Side-chain preferences of a minibinder against DNA polymerase III subunit epsilon

The target is DNA polymerase III subunit epsilon from Alphaproteobacteria, represented by this sequence: MREVVLDTETTGLDPYSGHKLVSIGCVELENHMPTGKTYYQLINPERDVPEDAAKIHGLTNEILDKEPPFRDIADEFLAFIGDAPLVIHNAEFDMKFLNAELTWIKRPTIPMDRAIDTLLIAKRKFPGSRVNLDELCRRFGIDNTKRTKHGALLDSELLSEVYLELLGGREPGFVLGEKKSESALEIKARSHQDGKKPRREPRPPVFLAGEAENHEAFLKDLKNPMWLS

The starting design is an 88-residue minibinder: SPNFQYVYDEEKKEFVLVSMDKAVEKLKEVLTGKKKSVKIKMADDQFDNLLSELEKQLDEELLEKFSKLKYTKEEKGAAAVFNIYKEN

Predicted complex (target, then binder):
């Protein structure tokens, strides 16, 4: 089963407030494992890049003015992702930008149900815990110190490792096939439901077909400060 | 998600993109009592990074006050507006 891990960099938080894509990074997965095929494209946003945004991702107008605009690379990008599910941390963000750009060049949008939102999966597995990409790397022992100045591809590579851990982790080995571990299909189905927090449980030993670690901490305490409790 | 943070500028009546260090500076103003509150707009998964960075930059005196910071969150699609204040 082919999947594509995806991350973007932008000029800001909202495409409908005049913000644009400045890069797309993708990692191809086959059966949840990187194939070695990647896609990485810098994009001319055809607008000024705020200085503070450039400080975050390292992409200045000097760099990006030499790059093609989204309309010139959209077909190559769409060909790379094909019909694969898109694995994205906080998928609403990146999908909003992708679909805005596609709409502006009069191409069909990508349905939200193609997105596997790793943020939602992580919230369900670790309710009440911090679940940003760096914290998940720390939790799973994934080395994030090899960062370069290009965020989208590096972050997609890190997310591919985090995604494998979220699906049930590295194989502890099959001994006797006692219990099934949670499968990627079960995690994918749960990530498409909504943003409910995952239930926290000790992880059982990983086996072949997975038992779902059902996650339904239904707490919505938007007014309950996490770091103050 | 990109690690952007916007601080509400009362004079401009709008959210302004700022550096991480500037956002931390604004939170320190709340901790020291120079301001009652600050509104920050950012992606939901990145708020943890802001709090972690703040904690790293606090001296021992301000670190004791860190537990008194509270916030409310209003979702705005894939981002949220956090209103951060100090409990007296």
């Amino acid at each position: 089963m082919r999947e594509v891990v995806l991350d973007t960099e932008t000029t800001g938080l909202d495409p409908y407030s005049g913000h644009k894509l400045v890069s797309i990074g993708c990692v191809e997965l086959e059966n949840h494992m990187p194939t070695g095929k990647t896609y990485y494209q810098l994009i001319n946003p055809e607008r000024d890049v705020p200085e503070d945004a450039a400080k975050i991702h390292g992409l200045t107008n000097e760099i990006l003015d030499k790059e093609p605009p989204f309309r010139d690379i959209a077909d190559e990008f769409l060909a790379f992702i094909g019909d694969a599910p898109l694995v994205i941390h906080n998928a609403e963000f990146d999908m909003k930008f992708l679909n805005a750009e596609l709409t502006w060049i009069k191409r069909p949008t990508i349905p939200m149900d193609r997105a596997i939102d790793t943020l939602l999966i992580a919230k369900r597995k670790f309710p009440g815990s911090r679940v940003n990409l760096d914290e998940l790397c720390r939790r799973f022992g994934i080395d994030n110190t090899k960062r370069t100045k290009h965020g989208a591809l590096l972050d997609s590579e890190l997310l591919s490792e985090v995604y494998l851990e979220l699906l049930g982790g590295r194989e502890p080995g099959f001994v006797l096939g006692e219990k099934k571990s949670e499968s990627a299909l079960e995690i994918k189905a749960r990530s498409h439901q909504d943003g409910k927090k995952p239930r926290r449980e000790p992880r059982p030993p990983v086996f072949l077909a997975g038992e779902a670690e059902n996650h339904e901490a239904f707490l919505k305490d938007l007014k309950n400060p996490m770091w103050l409790s | 998600s990109p690690n952007f943070q916007y601080v509400y500028d009362e004079e401009k009546k709008e959210f302004v993109l700022v550096s991480m260090d500037k956002a931390v500076e604004k939170l320190k103003e709340v901790l020291t009592g120079k301001k009652k509150s600050v509104k920050i707009k950012m992606a939901d998964d990145q708020f943890d990074n802001l709090l972690s960075e703040l904690e790293k930059q606090l001296d021992e005196e301000l670190l004791e006050k860190f537990s008194k910071l509270k916030y409310t969150k209003e979702e705005k699609g894939a981002a949220a507006v956090f209103n951060i204040y100090k409990e007296n």

The site includes a strand of the target, Asp7 to Thr10, and the following loop through Leu13. Target helices contribute Asp52, Ala53 and Ile56, a cluster from Glu92 to Phe97, and Leu119 and Lys123, while other loops supply Asn90, Arg130 to Asn132, and His150. All structures and outcomes described here are predicted, not measured. Each trial makes two mutations in the parent, the best binder so far.

Trial 1 changes Ser1 to Arg and Asp48 to Tyr, and the modelled interaction gets weaker. Neither the starting design nor this variant can be placed reliably on the target, so contacts cannot explain the difference.

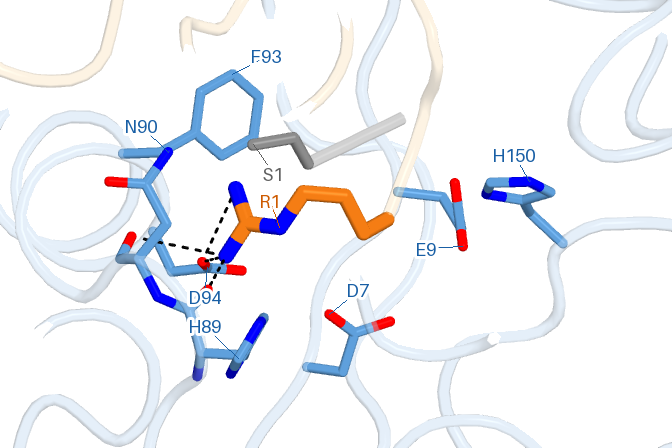
Ser1 to Arg is shown near target Asp7, Asn90 and Phe93, with the old side chain gray, the new one orange and target residues blue. Throughout, dashed lines are the polar contacts of just the one model drawn; a bond that most other predictions lack is treated as absent in the text.

Trial 2, Pro2 to Ser in the N-terminal loop and Leu27 to Ile in helix 1, leaves the modelled interaction about the same. The binding mode remains uncertain, and the starting design stays the parent.

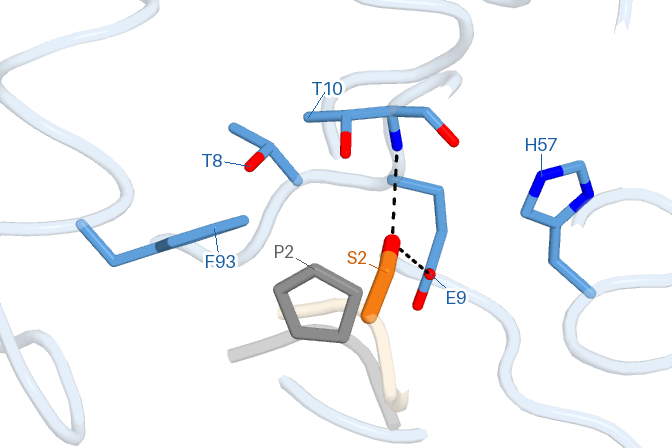
Pro2 to Ser is shown with target Glu9, Thr10 and Phe93.

In trial 3, Ala80 to Tyr and Ile84 to Val, both in strand 5, strengthen the modelled interaction. The binder now takes a defined position, in which Tyr80 hydrogen-bonds to target Glu92 and Val84 makes no lasting contact. Tyrosine offers reach and a hydroxyl that alanine lacks, making it a plausible contributor, although the mutations are not tested separately. Both are carried forward.

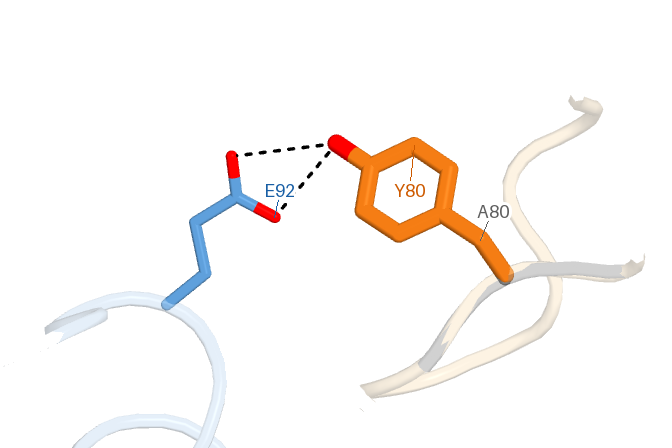
Ala80 to Tyr appears beside target Glu92, with the old binder overlaid on the new pose.

Trial 4 changes Glu75 to Asn and Gly77 to Glu, giving a weaker predicted interaction. In the parent, Glu75 on strand 4 lies near the like charge of target Glu92, and the loop residue Gly77 grazes target Asp14 and Lys96. The variant has no reliable placement. Any relief of repulsion may be outweighed by crowding or lost flexibility where the glycine was. Neither mutation is kept.

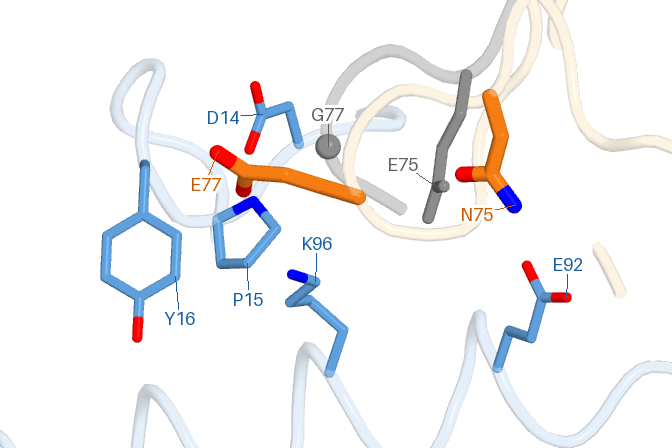
Gly77 to Glu and Glu75 to Asn are laid onto the parent's pose near target Asp14, Glu92 and Lys96.

With Asp44 to Glu and Asn49 to Ser, both in helix 2, trial 5 makes the modelled interaction much stronger. Glu44 preserves the salt bridge to target Lys123 and adds packing against target Leu119, plausibly through its extra methylene. Ser49 rests against target Asn132, as the asparagine did. The binder shifts, bringing its Leu51 onto target Arg130, while its Ser52 loses a hydrogen bond to that arginine and its Pro2 leaves target Thr10. The gain may reflect this reseating as well as either side chain. The variant becomes the parent.

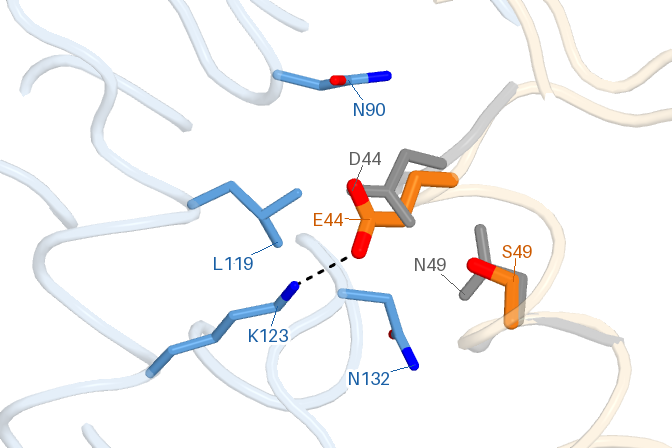
Asp44 to Glu and Asn49 to Ser appear with target Leu119, Lys123 and Asn132, the old binder overlaid on the new pose.

Trial 6 introduces Asp48 to Glu and Tyr80 to Leu, and the modelled interaction becomes much weaker. Asp48, in helix 2, lies against target Arg130 and Asn132 and hydrogen-bonds to the Val131 backbone and to both backbone and side chain of Asn132. Glu48 still meets Arg130 and Val131 but loses Asn132, suggesting that the shorter acid fits this loop better. Leu80 cannot replace the hydrogen bond to target Glu92, and binder Ala43, Ser49 and Leu51 lose packing as the pose moves. The parent is retained.

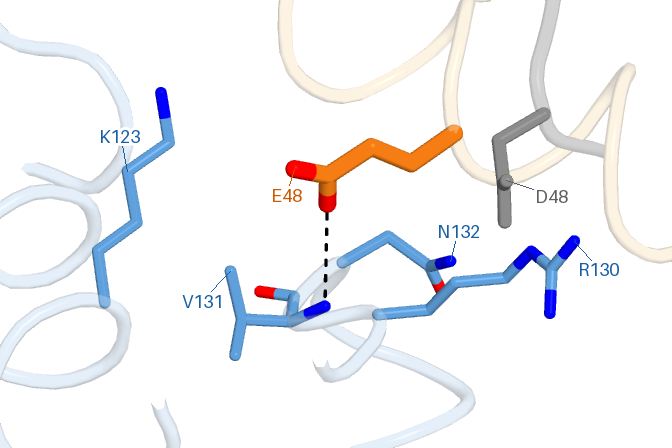
Asp48 to Glu is shown with target Arg130, Val131 and Asn132.

Phe4 to Arg and Gly77 to Asp, in trial 7, sharply weaken the predicted interaction. The parent's Phe4 lies across target Thr10 to Leu13, Ala53, Ile56 and His57, and its Gly77 backbone hydrogen-bonds to target Lys96. The variant cannot be positioned with confidence, but a charge probably suits the largely uncharged patch around position 4 poorly. Both mutations are dropped.

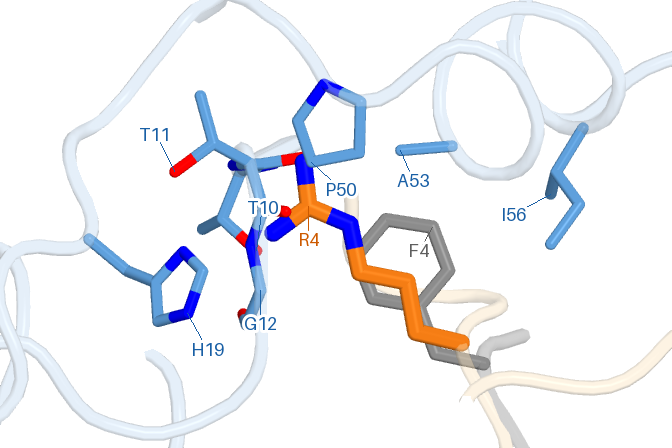
Phe4 to Arg is laid onto the parent's pose among target Thr10, Gly12, Ala53 and Ile56.

Trial 8 changes Pro2 to Leu and Lys41 to Met with little effect on the modelled interaction. Position 2 trades packing on target Phe93 for packing on target Glu9, perhaps an even exchange. On strand 3, Met41 only brushes target Leu13, as the lysine did. The parent stands.

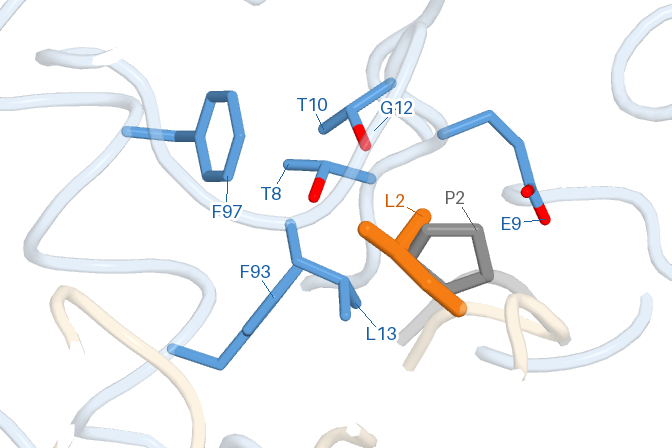
Pro2 to Leu is shown with target Glu9 and Phe93.

In trial 9, Ser1 to Trp and Lys39 to Met leave the modelled interaction far weaker. Ser1 hydrogen-bonds to target Asn90 and, through its backbone, to target Asp7, while touching Phe93. Binder Lys39, on strand 3, has no persistent contact. The variant lacks a dependable pose, possibly because an indole cannot fit where serine sits, and it is set aside.

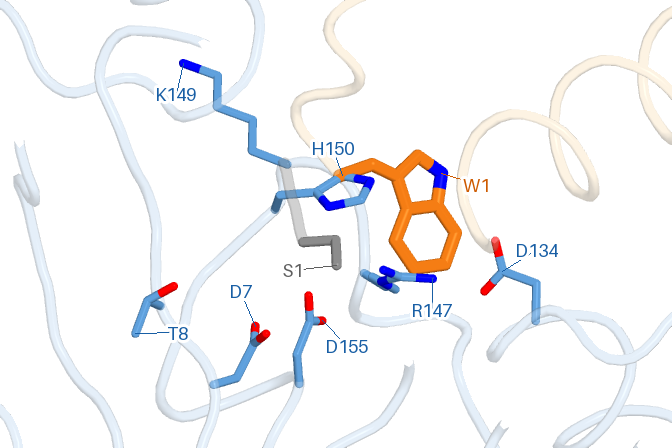
Ser1 to Trp is laid onto the parent's pose near target Asp7, Thr8 and His150.

Trial 10 pairs Ser1 to Thr with Glu44 to Ser, and the predicted interaction weakens greatly. Thr1 gains hydrogen bonds to target Thr8 and Asp94 but gives up Asn90. Ser44, short and neutral, loses both the salt bridge to target Lys123 and the packing on Leu119. At target Arg130, a hydrogen bond from binder Ser52 replaces packing by binder Leu51. The new bonds apparently do not repay the losses, and the parent remains.

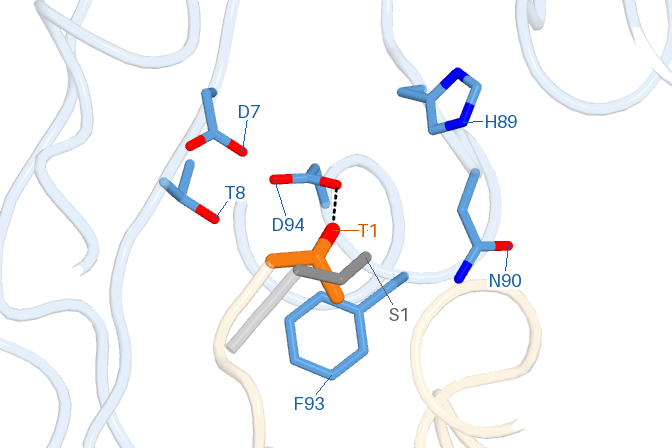
Ser1 to Thr appears with target Asp7, Asn90 and Asp94, the old binder overlaid on the new pose.

Trial 11, Leu17 to Arg and Gln46 to Trp, gives a much weaker modelled interaction. In the parent, Leu17 on strand 2 leans on target Asp52, and Gln46 in helix 2 just reaches target His150. Arginine might seem a natural partner for that aspartate, but no trustworthy pose emerges and the cause is unresolved. Neither change is kept.

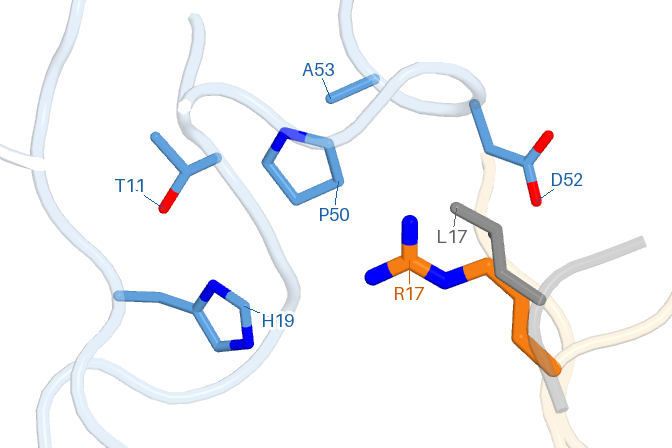
Leu17 to Arg is shown with target Pro50, Asp52 and Ala53.

With Pro2 to Ser and Lys73 to Ile in trial 12, the modelled interaction gets weaker. Ser2 exchanges contact with target Phe93 for hydrogen bonds to target Glu9, and Ile73 on strand 4 removes a like charge near target Lys123. Both look helpful locally, yet the shifted binder loses packing on target His57, Leu119 and Arg130, which may cost more. The parent is unchanged.

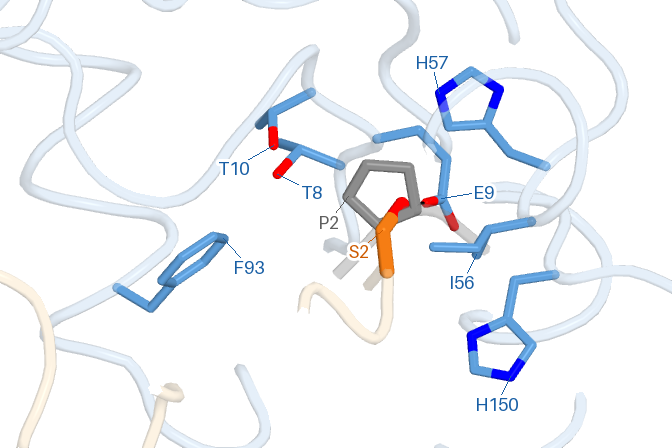
Pro2 to Ser is shown with target Glu9, His57 and Phe93.

Trial 13 changes Pro2 to Phe and Phe4 to Met, weakening the predicted interaction. Phe2 leaves target Phe93 for Glu9, Ile56, His57 and His150, while Met4 covers only part of the patch that Phe4 occupied. Binder Ser1 gains a hydrogen bond to target His150, but contacts with target Leu119, Lys96 and Glu92 are lost. Repacking the N-terminus seems to unsettle other parts of the interface, and the pair is discarded.

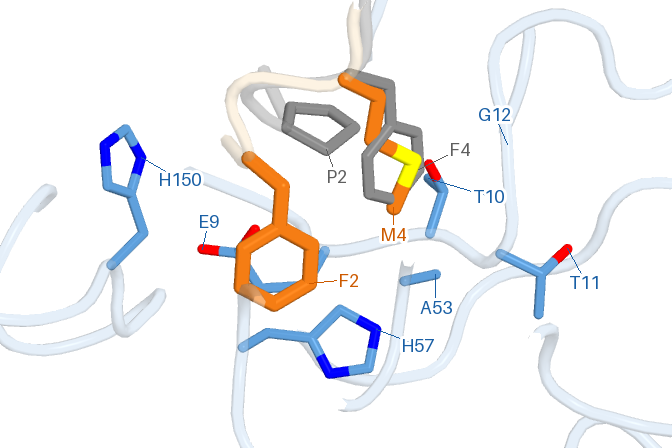
Phe4 to Met and Pro2 to Phe are shown with target Glu9, Ala53, His57 and His150.

In trial 14, Leu17 to Lys and Lys41 to Ile make the modelled interaction much weaker. Lys17 keeps the packing on target Asp52 and adds a salt bridge, while Ile41 still only skims target Leu13. Binder Phe4 leaves target His57 and meets Asp52. These contacts do not explain so large a loss. The parent is retained.

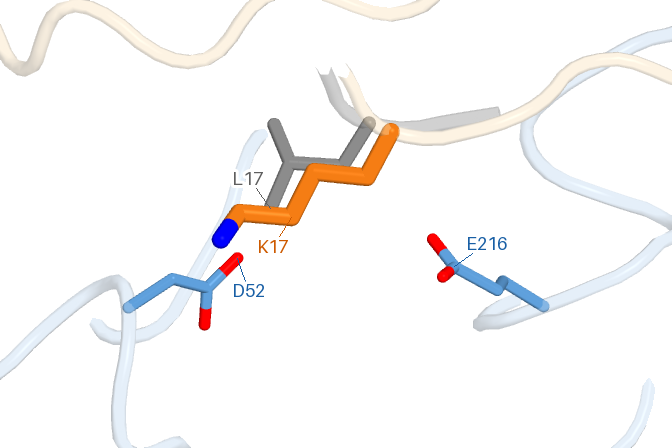
Leu17 to Lys appears with target Asp52 and Glu216, the old binder overlaid on the new pose.

Trial 15 introduces Pro2 to Arg and Ser52 to Met, and the predicted interaction is far weaker. Arg2 stays on target Phe93 and forms salt bridges with target Asp7 and Asp94. In helix 2, Met52 gives up a hydrogen bond to target Asn132 to lie against Arg130. Binder Ser1 also loses its bond to target Asp7, Glu44 its packing on target Leu119, and Asp48 its bond to the Asn132 backbone. The new ion pairs may be poor compensation, and neither mutation is kept.

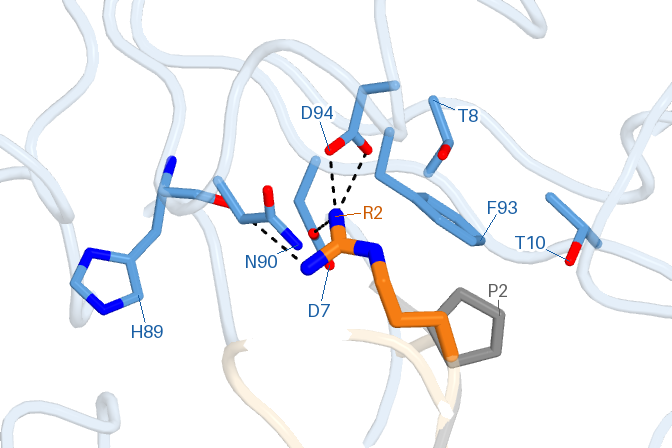
Pro2 to Arg is shown with target Asp7, Phe93 and Asp94.

Phe4 to Leu and Lys41 to Leu, in trial 16, make the modelled interaction stronger. Leu4 has a smaller footprint than phenylalanine, keeping target Gly12, Leu13 and Ala53. Leu41 packs against target Leu13, which lysine, methionine and isoleucine only grazed. Leucine's shape may therefore matter as well as its hydrophobicity, although the pose shifts and either mutation could supply the gain. Both pass into the parent.

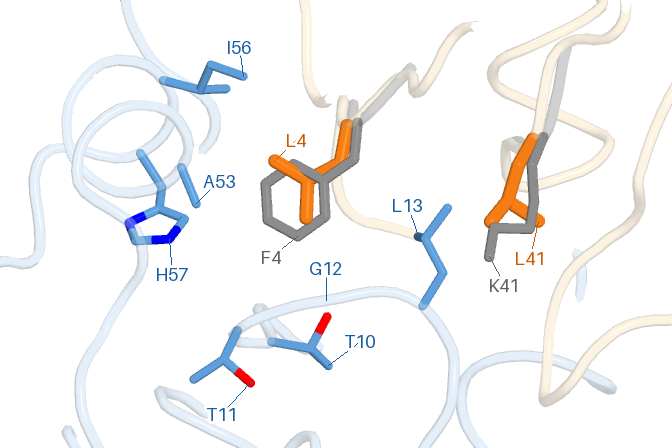
Phe4 to Leu and Lys41 to Leu are shown with target Gly12, Leu13 and Ala53.

Trial 17 changes Asp48 to Gln and Ala78 to Pro, and the modelled interaction weakens. Gln48 keeps hydrogen bonds to the backbone of target Val131 and Asn132 but loses aspartate's other bonds to Asn132. The parent's loop residue Ala78 nestles against target Phe93, Lys96 and Phe97 and shares a backbone hydrogen bond with target Leu13. Proline, which has no amide hydrogen, loses that bond and the Phe97 contact, while gaining packing on target Leu13 to Pro15. Contacts along helix 2 also rearrange. Either mutation could be responsible, and the parent stands.

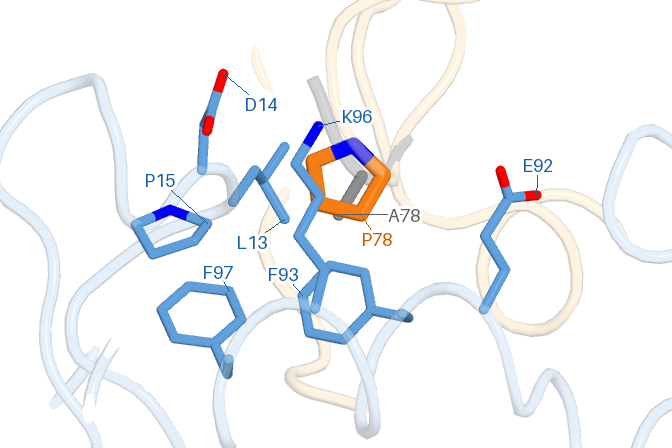
Ala78 to Pro appears with target Leu13, Phe93 and Phe97, the old binder overlaid on the new pose.

In trial 18, Lys22 to Glu and Ala43 to Gly greatly weaken the modelled interaction. Position 22, in helix 1, has no steady contact in either form. Ala43 rests on target Phe93, whereas Gly43 merely brushes target Leu13, and binder Ser1 trades its hydrogen bond to target Asn90 for one to Thr8. Losing the methyl group may remove packing and loosen the loop, though an indirect effect of the charge reversal cannot be excluded. The pair is dropped.

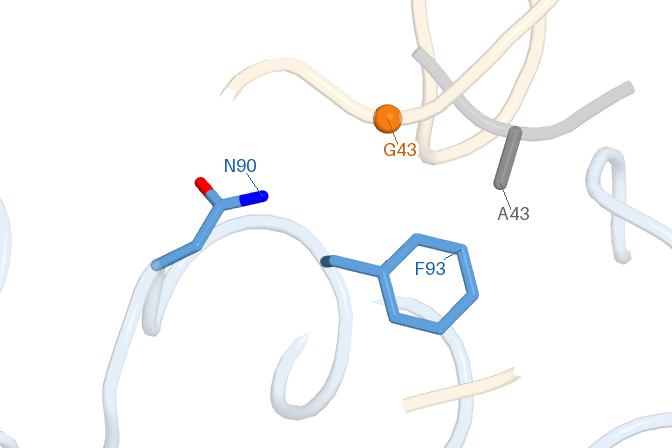
Ala43 to Gly is shown with target Asn90 and Phe93.

The best design overall comes from trial 16, and its predicted interaction is much stronger than that of the start, with a confidently modelled interface. It differs from the start at Leu4, Leu41, Glu44, Ser49, Tyr80 and Val84.

Its sequence is: SPNLQYVYDEEKKEFVLVSMDKAVEKLKEVLTGKKKSVKILMAEDQFDSLLSELEKQLDEELLEKFSKLKYTKEEKGAAYVFNVYKEN

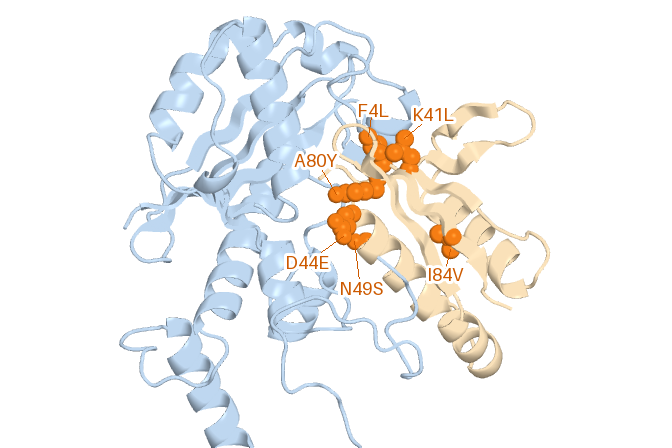
The final complex shows the target in pale blue and the binder in pale orange, with side chains that differ from the start as orange spheres.

The predictions favor a binder that brings modest nonpolar side chains to target Leu13 and Phe93: leucines at binder positions 4 and 41, and alanines at 43 and 78. Along helix 2 they favor acids of particular lengths, with glutamate at 44 spanning target Leu119 and Lys123, and aspartate at 48 fitting the target loop from Arg130 to Asn132, supported by serines at 49 and 52. Binder Ser1 against target Asp7 and Asn90, Gly77 beside target Lys96, and Tyr80 reaching target Glu92 add hydrogen bonds. Because the mutations come in pairs, each individual preference is an inference.

The predictions disfavor designs with bulk at binder position 1, positive charge at 4 or 17, glycine at 43, an acid at 77 or proline at 78. Added salt bridges or hydrogen bonds at positions 2 and 17 bring no predicted gain in the pairs tried. The favored designs add close packing while keeping the N-terminus, helix 2 and the loop around Ala78 seated together.